# Redesigning a minibinder for a phage ABA sandwich domain

The target is a phage ABA sandwich domain-containing protein.

Target sequence: MTEELVTLETAKLLKEKGFNWKCEHLIDRNKVITKYDLPQSMSCCTEIDDESVEFLCPTLYIAQKWLRETKNLHIEIYRNACGYGYAIVKADSGTWMEDDNFKGPNDGGNWDTYEEALEAGIQEALKLI
Starting minibinder sequence: SDPLEEALEQLSPEVRERLIASMADVYVESGGRAEDAARRLQAVMNEFAESGISEEELDLVFKALRLFHHIVKKLEREANQ

Here is the predicted structure of the unmutated complex.
Amino acid sequence: MTEELVTLETAKLLKEKGFNWKCEHLIDRNKVITKYDLPQSMSCCTEIDDESVEFLCPTLYIAQKWLRETKNLHIEIYRNACGYGYAIVKADSGTWMEDDNFKGPNDGGNWDTYEEALEAGIQEALKLI
Amino acid sequence: SDPLEEALEQLSPEVRERLIASMADVYVESGGRAEDAARRLQAVMNEFAESGISEEELDLVFKALRLFHHIVKKLEREANQ
Repeated sequence: MTEELVTLETAKLLKEKGFNWKCEHLIDRNKVITKYDLPQSMSCCTEIDDESVEFLCPTLYIAQKWLRETKNLHIEIYRNACGYGYAIVKADSGTWMEDDNFKGPNDGGNWDTYEEALEAGIQEALKLI
Repeated sequence: SDPLEEALEQLSPEVRERLIASMADVYVESGGRAEDAARRLQAVMNEFAESGISEEELDLVFKALRLFHHIVKKLEREANQ
């Protein structure tokens, strides 16, 4: 399992927003990740008592690609003296920018790693849908 | 109603019968151990993927196998209490 997979919180948001690309990994409600030899679909992530017990668990890259390709939400990661941050752009508008200069765990913004910033950007982009 | 039973009822009779037999074999062969069952269930998934059934039926088979594994996990947990 790689450190590049989405967290449970992001997997839940992806499901809520219609993410349905097949994934080799599923994450359960206890944050346990299982890798499958064959890619799994949303039909394999069933509900028991009207609650999802497992979620599609893509890589950060695949979640980013899905947002770009299906929702026209482009997440860019930048680096400055405070750390890594993100910006969200729509190609057809060209002017929509959202970043997180003051949202990260660092005092006054930004994350320590590229992957943390990317997942934060993915979560914010999902909320725009 | 029971989600596993619902998934099984949507399958053709021939696929359903094979799947039920496969799940029973997995449970016996795994000794009811969830980690062992997970590995064996992946082999069952591979067999159905190679059988030529439709993608729609294959998705139902995968769903049923996932539900079954959840049951095995629950039974293992209860046996260890």

All structures and outcomes below are computed by a structure prediction model; none has been measured in an assay.

## 1. p.Pro3Lys, p.Asp59Tyr and p.Lys63Gln

In the starting design, the first working design, the binder's Pro3 (helix 1) only grazes the target's Glu47. On helix 4, Asp59 hydrogen-bonds to the target's Ser41, and Lys63 lies against Ser43 and Cys44.

With all three substitutions, the design is expected to be a far weaker binder, and the working design stays as it was. The model cannot place the complex confidently, so the new contacts are unknown. One plausible problem is Tyr59, a bulky ring where a small acid sat.

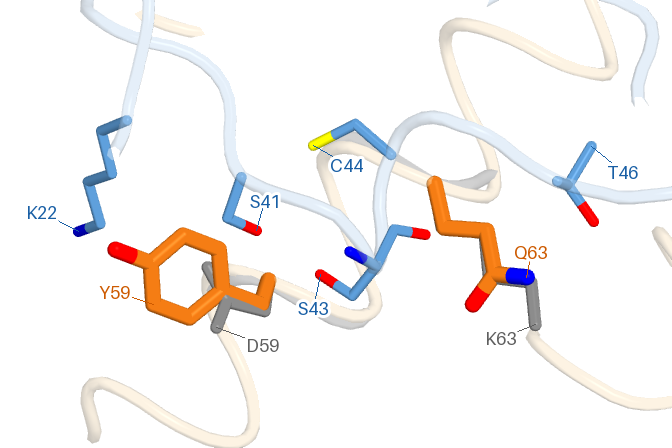
Close-up of p.Asp59Tyr and p.Lys63Gln laid onto the earlier design's pose, with old side chains in gray, new ones in orange and target residues, including Ser41, Ser43 and Cys44, in blue. These views use one predicted model apiece and draw its polar contacts as dashes; only those that persist from model to model count as bonds in the text.

## 2. p.Gln42Lys and p.Lys63Val

Gln42, on the binder's helix 3, hydrogen-bonds to the backbone of the target's Lys35 and Asp37 and rests on Tyr36. Lys63 is again the residue beside Ser43 and Cys44.

This pair is also expected to be a far weaker binder, so the working design does not change. No trustworthy placement emerges. Lys42 probably hurts by bringing a positive charge close to the target's Lys35, though the pair cannot separate its effect from that of Val63.

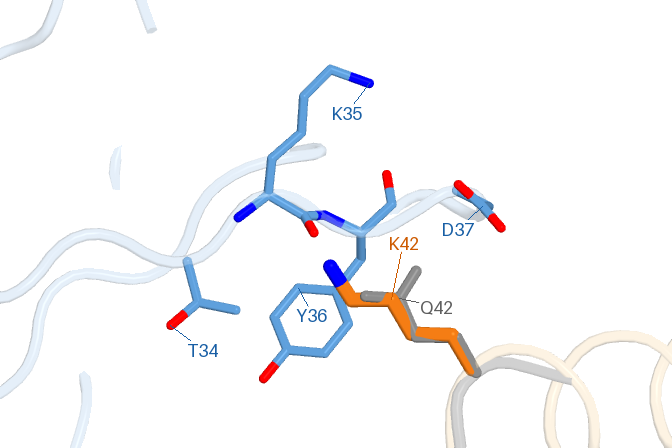
Close-up of p.Gln42Lys laid onto the earlier design's pose, near the target's Thr34, Lys35, Tyr36 and Asp37.

## 3. p.Lys63Leu

Here Lys63 changes alone, from a long charged side chain to a greasy one, still facing the target's Ser43 and Cys44.

The design is expected to be a stronger binder and becomes the working design. Leu63 now sits against Met42 and Cys44. Nearby, the binder's Asp59 also reaches Met42, Phe62 reaches Gln40 and Pro3 reaches Thr46, while Gln42 loses its bond to the Lys35 backbone and Arg66 its contact with Cys44. The likely reason is that an apolar side chain suits Met42 and Cys44 better than a charged one.

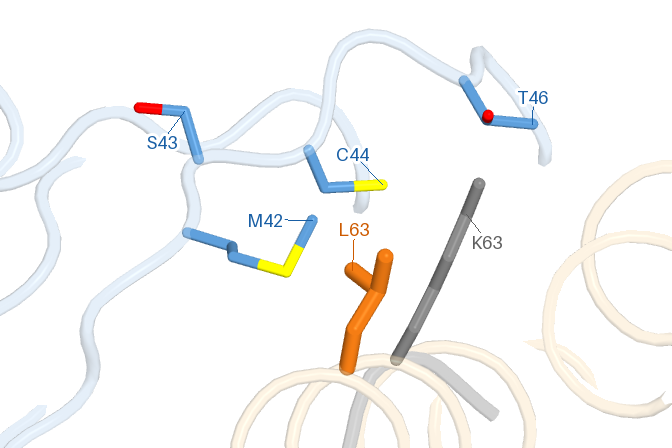
Close-up of p.Lys63Leu, near the target's Met42, Ser43, Cys44 and Thr46.

## 4. p.Glu6Arg and p.Asn46Arg

Glu6, on helix 1, has no steady contact with the target. Asn46, on helix 3, only brushes Asp37 and Leu38.

Together, the two substitutions are expected to give a stronger binder, and both are kept in the working design. Arg46 lies against the target's Leu38, while Arg6 merely grazes Thr46. Elsewhere, the binder's Arg77 forms a salt bridge with Glu51, and His70 gives up contacts with Ile48 and Asp49. The longer side chain at 46 may help by reaching Leu38, but the pair does not isolate it.

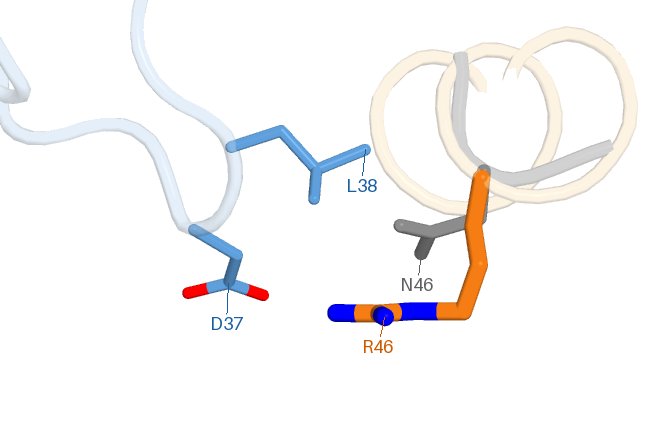
Close-up of p.Asn46Arg, near the target's Asp37 and Leu38.

## 5. p.Met45Trp and p.His70Ser

Met45, on helix 3, covers the target's Tyr36. His70, on helix 4, touches Glu51 and Ser52 and hydrogen-bonds to Glu54.

The design is expected to be a far weaker binder, so neither substitution is kept. With no reliable placement, its contacts cannot be read. Ser70 is probably too short to replace what histidine does there, but Trp45 could be equally to blame.

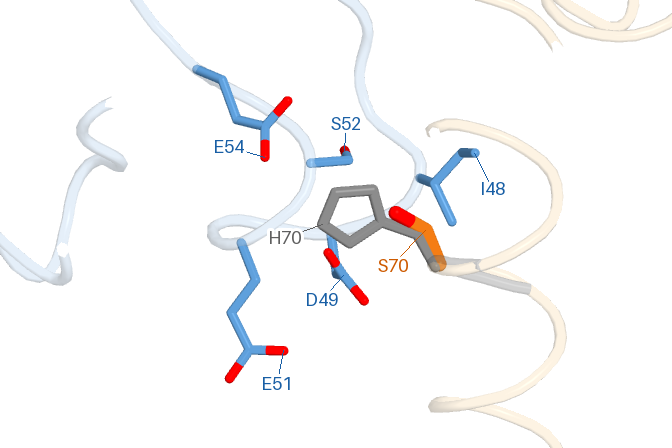
Close-up of p.His70Ser laid onto the earlier design's pose, near the target's Ile48, Asp49, Glu51, Ser52 and Glu54.

## 6. p.Gln42Lys and p.Arg46Glu

Both positions are on helix 3. Gln42 rests on the target's Tyr36 and hydrogen-bonds to the backbone of Asp37; Arg46 lies against Leu38.

Again the design is expected to be a far weaker binder, and the working design holds. The model settles on no dependable arrangement. Charge is the likely trouble: Lys42 would sit near the target's Lys35, and Glu46 near its Asp37.

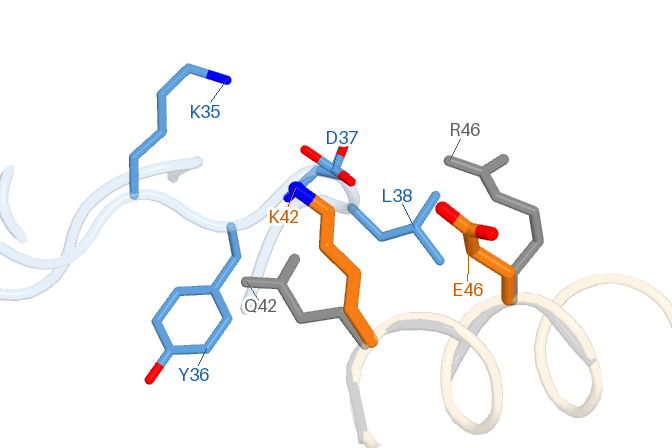
Close-up of p.Gln42Lys and p.Arg46Glu laid onto the earlier design's pose, near the target's Lys35, Tyr36, Asp37 and Leu38.

## 7. p.Met45Ala, p.Asp59Lys, p.Ile71Val and p.Arg77Tyr

Met45 covers the target's Tyr36. Asp59 hydrogen-bonds to Ser41 and touches Met42. Further along helix 4, Ile71 lies against Ile48, and Arg77 forms salt bridges with Asp49 and Glu51.

This combination is expected to be a far weaker binder and is set aside. Its pose is too uncertain to interpret. Tyr77 cannot replace the positive charge that faced two target acids, which may contribute, but four simultaneous substitutions leave the cause open.

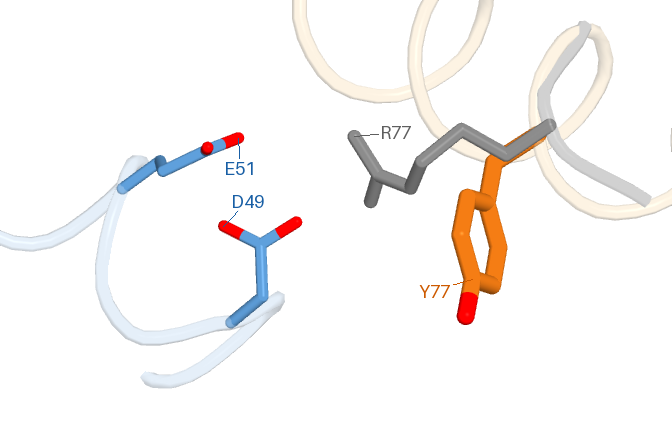
Close-up of p.Arg77Tyr laid onto the earlier design's pose, near the target's Asp49 and Glu51.

## 8. p.Arg6Leu, p.Phe62Asn, p.Leu67Ile and p.Arg77Asn

Arg6 only grazes the target's Thr46. On helix 4, Phe62 sits against Leu38 and Gln40, Leu67 against Cys44 and Ile48, and Arg77 pairs with Asp49 and Glu51.

The design is expected to be a far weaker binder, leaving the working design in place. Its contacts cannot be assigned with confidence. Asn62 puts a small polar group where an aromatic ring met Leu38, a probable cost, though not one that can be separated from the others.

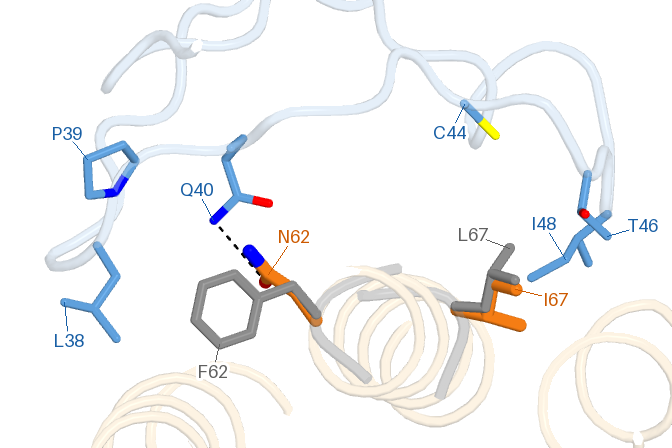
Close-up of p.Phe62Asn and p.Leu67Ile, near the target's Leu38, Gln40, Cys44, Thr46 and Ile48.

## 9. p.Phe62Tyr and p.Leu67Val

The same two helix 4 positions change more gently: Phe62, against the target's Leu38 and Gln40, and Leu67, against Cys44 and Ile48.

The pair is expected to be a weaker binder, and the working design remains. Tyr62 keeps both of the old contacts, whereas Val67 only skims Cys44 and Ile48; His70 gains a contact with Glu54. The shorter valine is the likelier weak point, though the extra hydroxyl on Tyr62 may also matter.

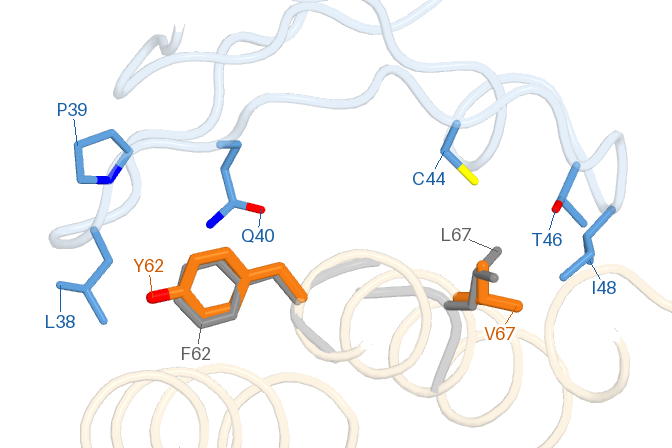
Close-up of p.Phe62Tyr and p.Leu67Val, near the target's Leu38, Gln40, Cys44, Thr46 and Ile48.

## 10. p.Asp59Glu

Asp59 hydrogen-bonds to the target's Ser41 and touches Met42. This single substitution lengthens the side chain and keeps its negative charge.

The design is expected to bind about as well as the working design, which is left unchanged. Glu59 still bonds to Ser41 and lies against Ser41 and Met42, while Leu63 loses its contact with Met42. Keeping the acid probably preserves the main interaction.

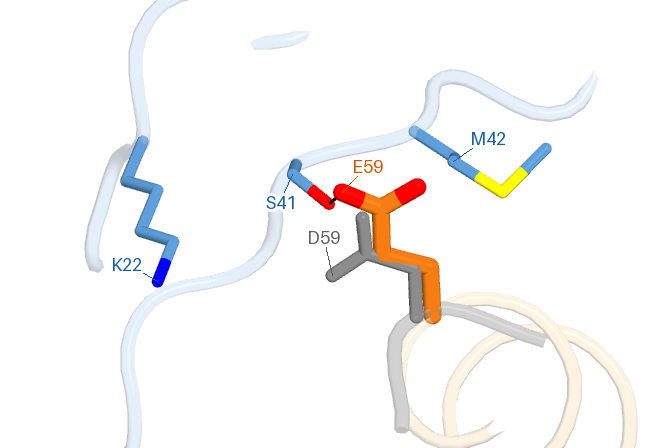
Close-up of p.Asp59Glu, near the target's Lys22, Ser41 and Met42.

## 11. p.Arg6Lys and p.Gln42Phe

Arg6 is at the edge, grazing the target's Thr46. Gln42 rests on Tyr36 and hydrogen-bonds to the backbone of Asp37.

The design is expected to be a far weaker binder, so the working design carries on. No confident complex is predicted. Phe42 could stack on Tyr36, but its side chain cannot hydrogen-bond to the backbone, which is the probable loss.

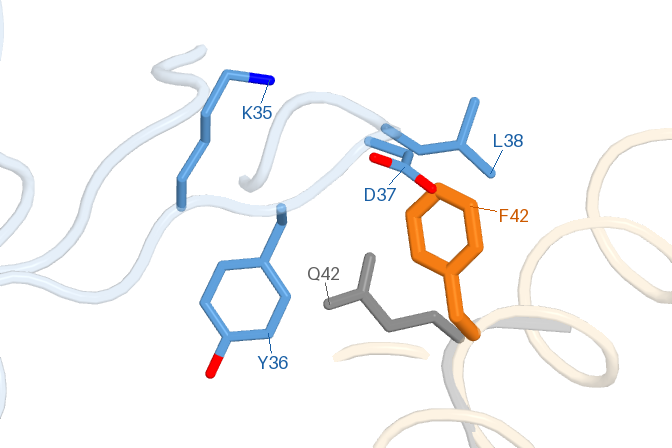
Close-up of p.Gln42Phe laid onto the earlier design's pose, near the target's Lys35, Tyr36, Asp37 and Leu38.

## 12. p.Asp59Glu, p.Lys73Arg and p.Lys74Arg

Asp59 has its bond to the target's Ser41 and its contact with Met42. Lys73 skims Glu51, and Lys74 has no steady contact.

The trio is expected to be a weaker binder and is not adopted. Glu59 bonds to Ser41 as before, Arg73 lies against Glu51, and Arg74 brushes Ile48 and Asp49, but His70 loses its hydrogen bond to Glu54. Because p.Asp59Glu alone made little difference, the arginines are the likelier source of the drop, although their contacts do not clearly explain it.

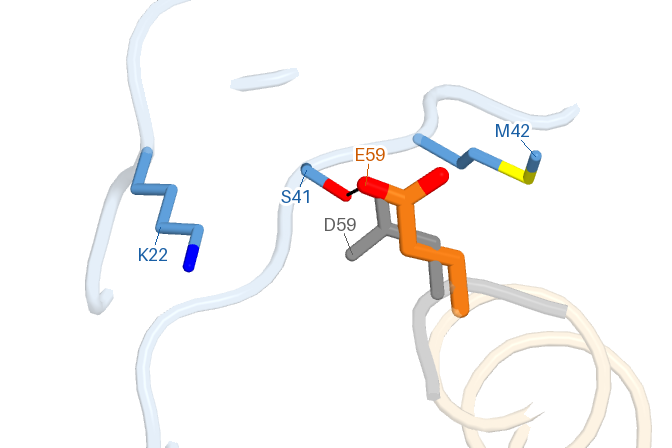
Close-up of p.Asp59Glu in this design, near the target's Lys22, Ser41 and Met42.

## 13. p.Arg46Glu and p.Leu67Asp

Arg46 lies against the target's Leu38. Leu67 sits against Cys44 and Ile48.

Here too the design is expected to be a far weaker binder, and the working design is retained. The predicted pose is not reliable. Asp67 would set a charged group against apolar Ile48, a likely penalty, while Glu46 may add one of its own near Asp37.

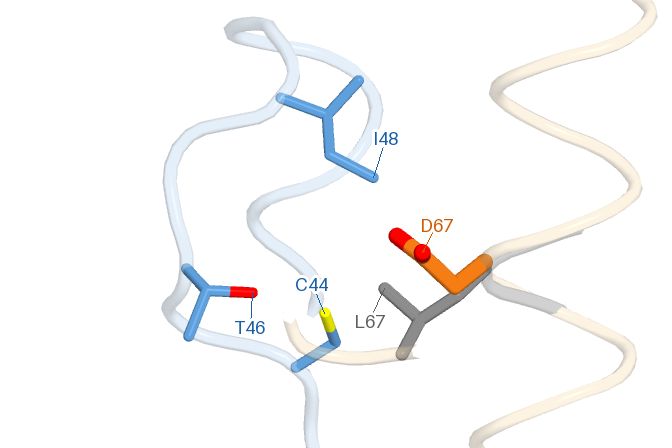
Close-up of p.Leu67Asp laid onto the earlier design's pose, near the target's Cys44, Thr46 and Ile48.

## 14. p.Gln42Asn and p.Lys73Arg

Gln42 rests on the target's Tyr36 and bonds to the backbone of Asp37. Lys73 skims Glu51.

The pair is expected to be a weaker binder, so the working design stays. Asn42 touches Asp37 but loses both the backbone bond and Tyr36. Arg73 gains a salt bridge with Glu51, and Arg46 one with Asp37. The lost contacts at 42 may outweigh these new charge pairs.

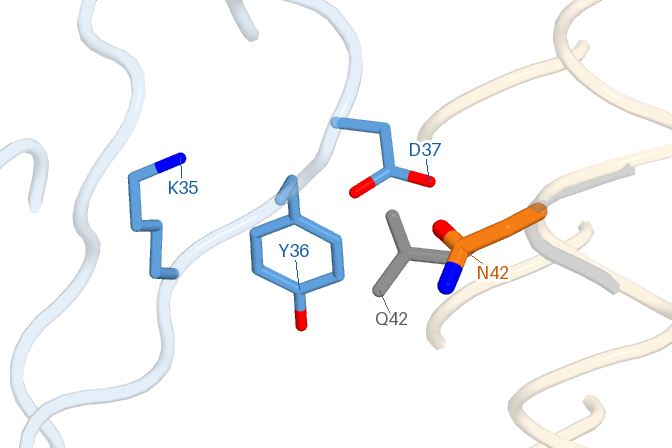
Close-up of p.Gln42Asn, near the target's Lys35, Tyr36 and Asp37.

## 15. p.Glu55Tyr and p.Arg66Leu

Glu55, at the start of helix 4, only grazes the target's Lys22. Arg66 does far more: it lies against Leu26 and Tyr36, hydrogen-bonds to Gln40 and the backbone of Met42, and forms a salt bridge with Glu54.

The design is expected to be a far weaker binder, and neither substitution is kept. No secure placement is found. Leu66 cannot make the salt bridge or the hydrogen bonds, which is the probable main cost.

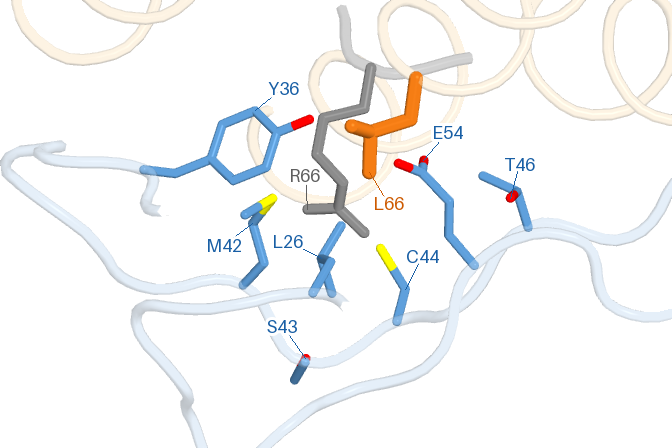
Close-up of p.Arg66Leu, near the target's Leu26, Tyr36, Met42, Cys44 and Glu54.

## 16. p.Pro3Glu, p.Arg46Lys and p.Leu63Ala

Pro3 sits against the target's Thr46 and Ile48, Arg46 against Leu38, and Leu63 against Met42 and Cys44.

Together these are expected to make a stronger binder, and all three enter the working design. Oddly, the new residues touch less: Lys46 grazes Leu38, Ala63 grazes Cys44 and Thr46, and Glu3 meets Glu47 with Asp50, another acid, close by. Around them, Met45 gains Gln40, Leu60 gains Cys44, and Arg66 bonds to the backbone of Ser41 instead of Met42; Asp59 loses Met42 and Leu67 loses Cys44. The small Ala63 may let its neighbors settle better, but the contacts do not settle the question.

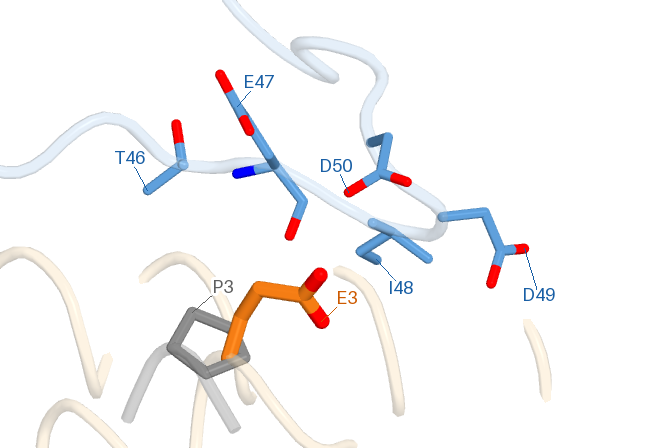
Close-up of p.Pro3Glu, near the target's Thr46, Glu47, Ile48, Asp49 and Asp50.

## 17. p.Tyr27Phe, p.Gln42Asn, p.Glu55Asp and p.Asp59Glu

Tyr27, on helix 2, has no steady target contact. Gln42 now bonds to the backbone of both Lys35 and Asp37 and rests on Tyr36. Glu55 forms a salt bridge with Lys22, and Asp59 only grazes Ser41 and its surroundings.

The four are expected to give a stronger binder, and the working design takes them all. Asn42 keeps every contact of Gln42 and adds Asp37; Glu59 hydrogen-bonds to Ser41. Phe27 still touches nothing steadily, and Asp55 loses Lys22. Arg66 gains a bond to the Cys44 backbone but leaves Leu26, and His70 loses its bond to Glu54. The restored bond to Ser41 may help, though no single substitution can be credited.

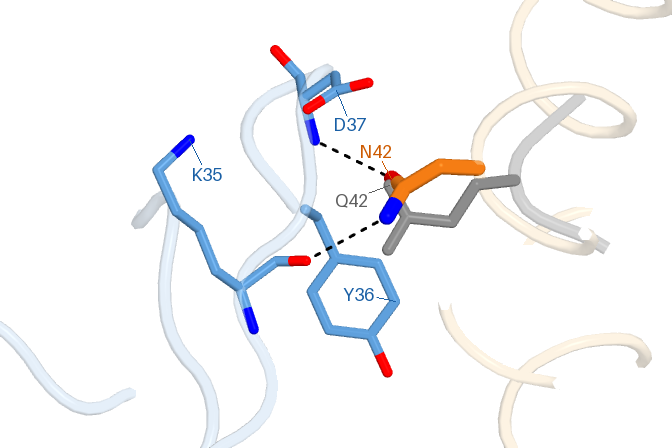
Close-up of p.Gln42Asn in this design, near the target's Lys35, Tyr36 and Asp37.

## The final design

This last working design is the best overall, and it is expected to be a far stronger binder than the starting one.

Final minibinder sequence: SDELERALEQLSPEVRERLIASMADVFVESGGRAEDAARRLNAVMKEFAESGISDEELELVFAALRLFHHIVKKLEREANQ

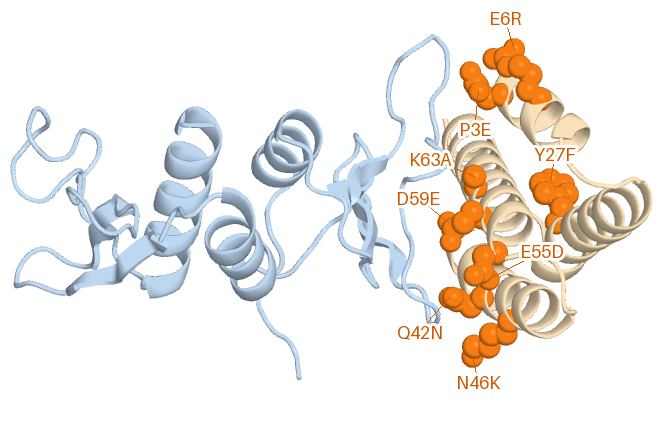
The whole final complex, with the target in pale blue, the binder in pale orange and the side chains that differ from the start as orange spheres.

## What this target wants from a binder

The predictions favor a binder that uses helices 3 and 4 to cover the target from Lys35 to Thr46, with Glu54 as a charged anchor.

On helix 3, position 42 wants a side chain that can hydrogen-bond to the backbone of Lys35 and Asp37 while resting on Tyr36. Glutamine does this, and asparagine does when its surroundings allow. Lysine and phenylalanine appear only in far weaker designs. Methionine at 45 suits Tyr36 and Gln40; both alanine and tryptophan came with large predicted losses, always in company. Position 46 favors a long, positive side chain near Leu38 and Asp37, and glutamate there looks risky.

On helix 4, position 59 wants an acid for Ser41, with aspartate and glutamate close to interchangeable when swapped alone. Position 63 favors an apolar residue: leucine in place of lysine is the clearest single gain, and alanine also works in the final setting. Phe62 and Leu67 are best left alone, since polar, charged or merely reshaped replacements all came with predicted losses, though never in isolation. Arg66 deserves the most protection, because it joins a salt bridge to Glu54 with several hydrogen bonds.

Some advice stays tentative. Keeping His70 and Lys73 is the safer choice, as their replacements appear only in weaker designs. Glutamate at position 3 is part of the best design despite nearby target acids, so its own value is unclear. Above all, extra contacts or charge pairs do not guarantee a better prediction: several designs gained them and still fell behind.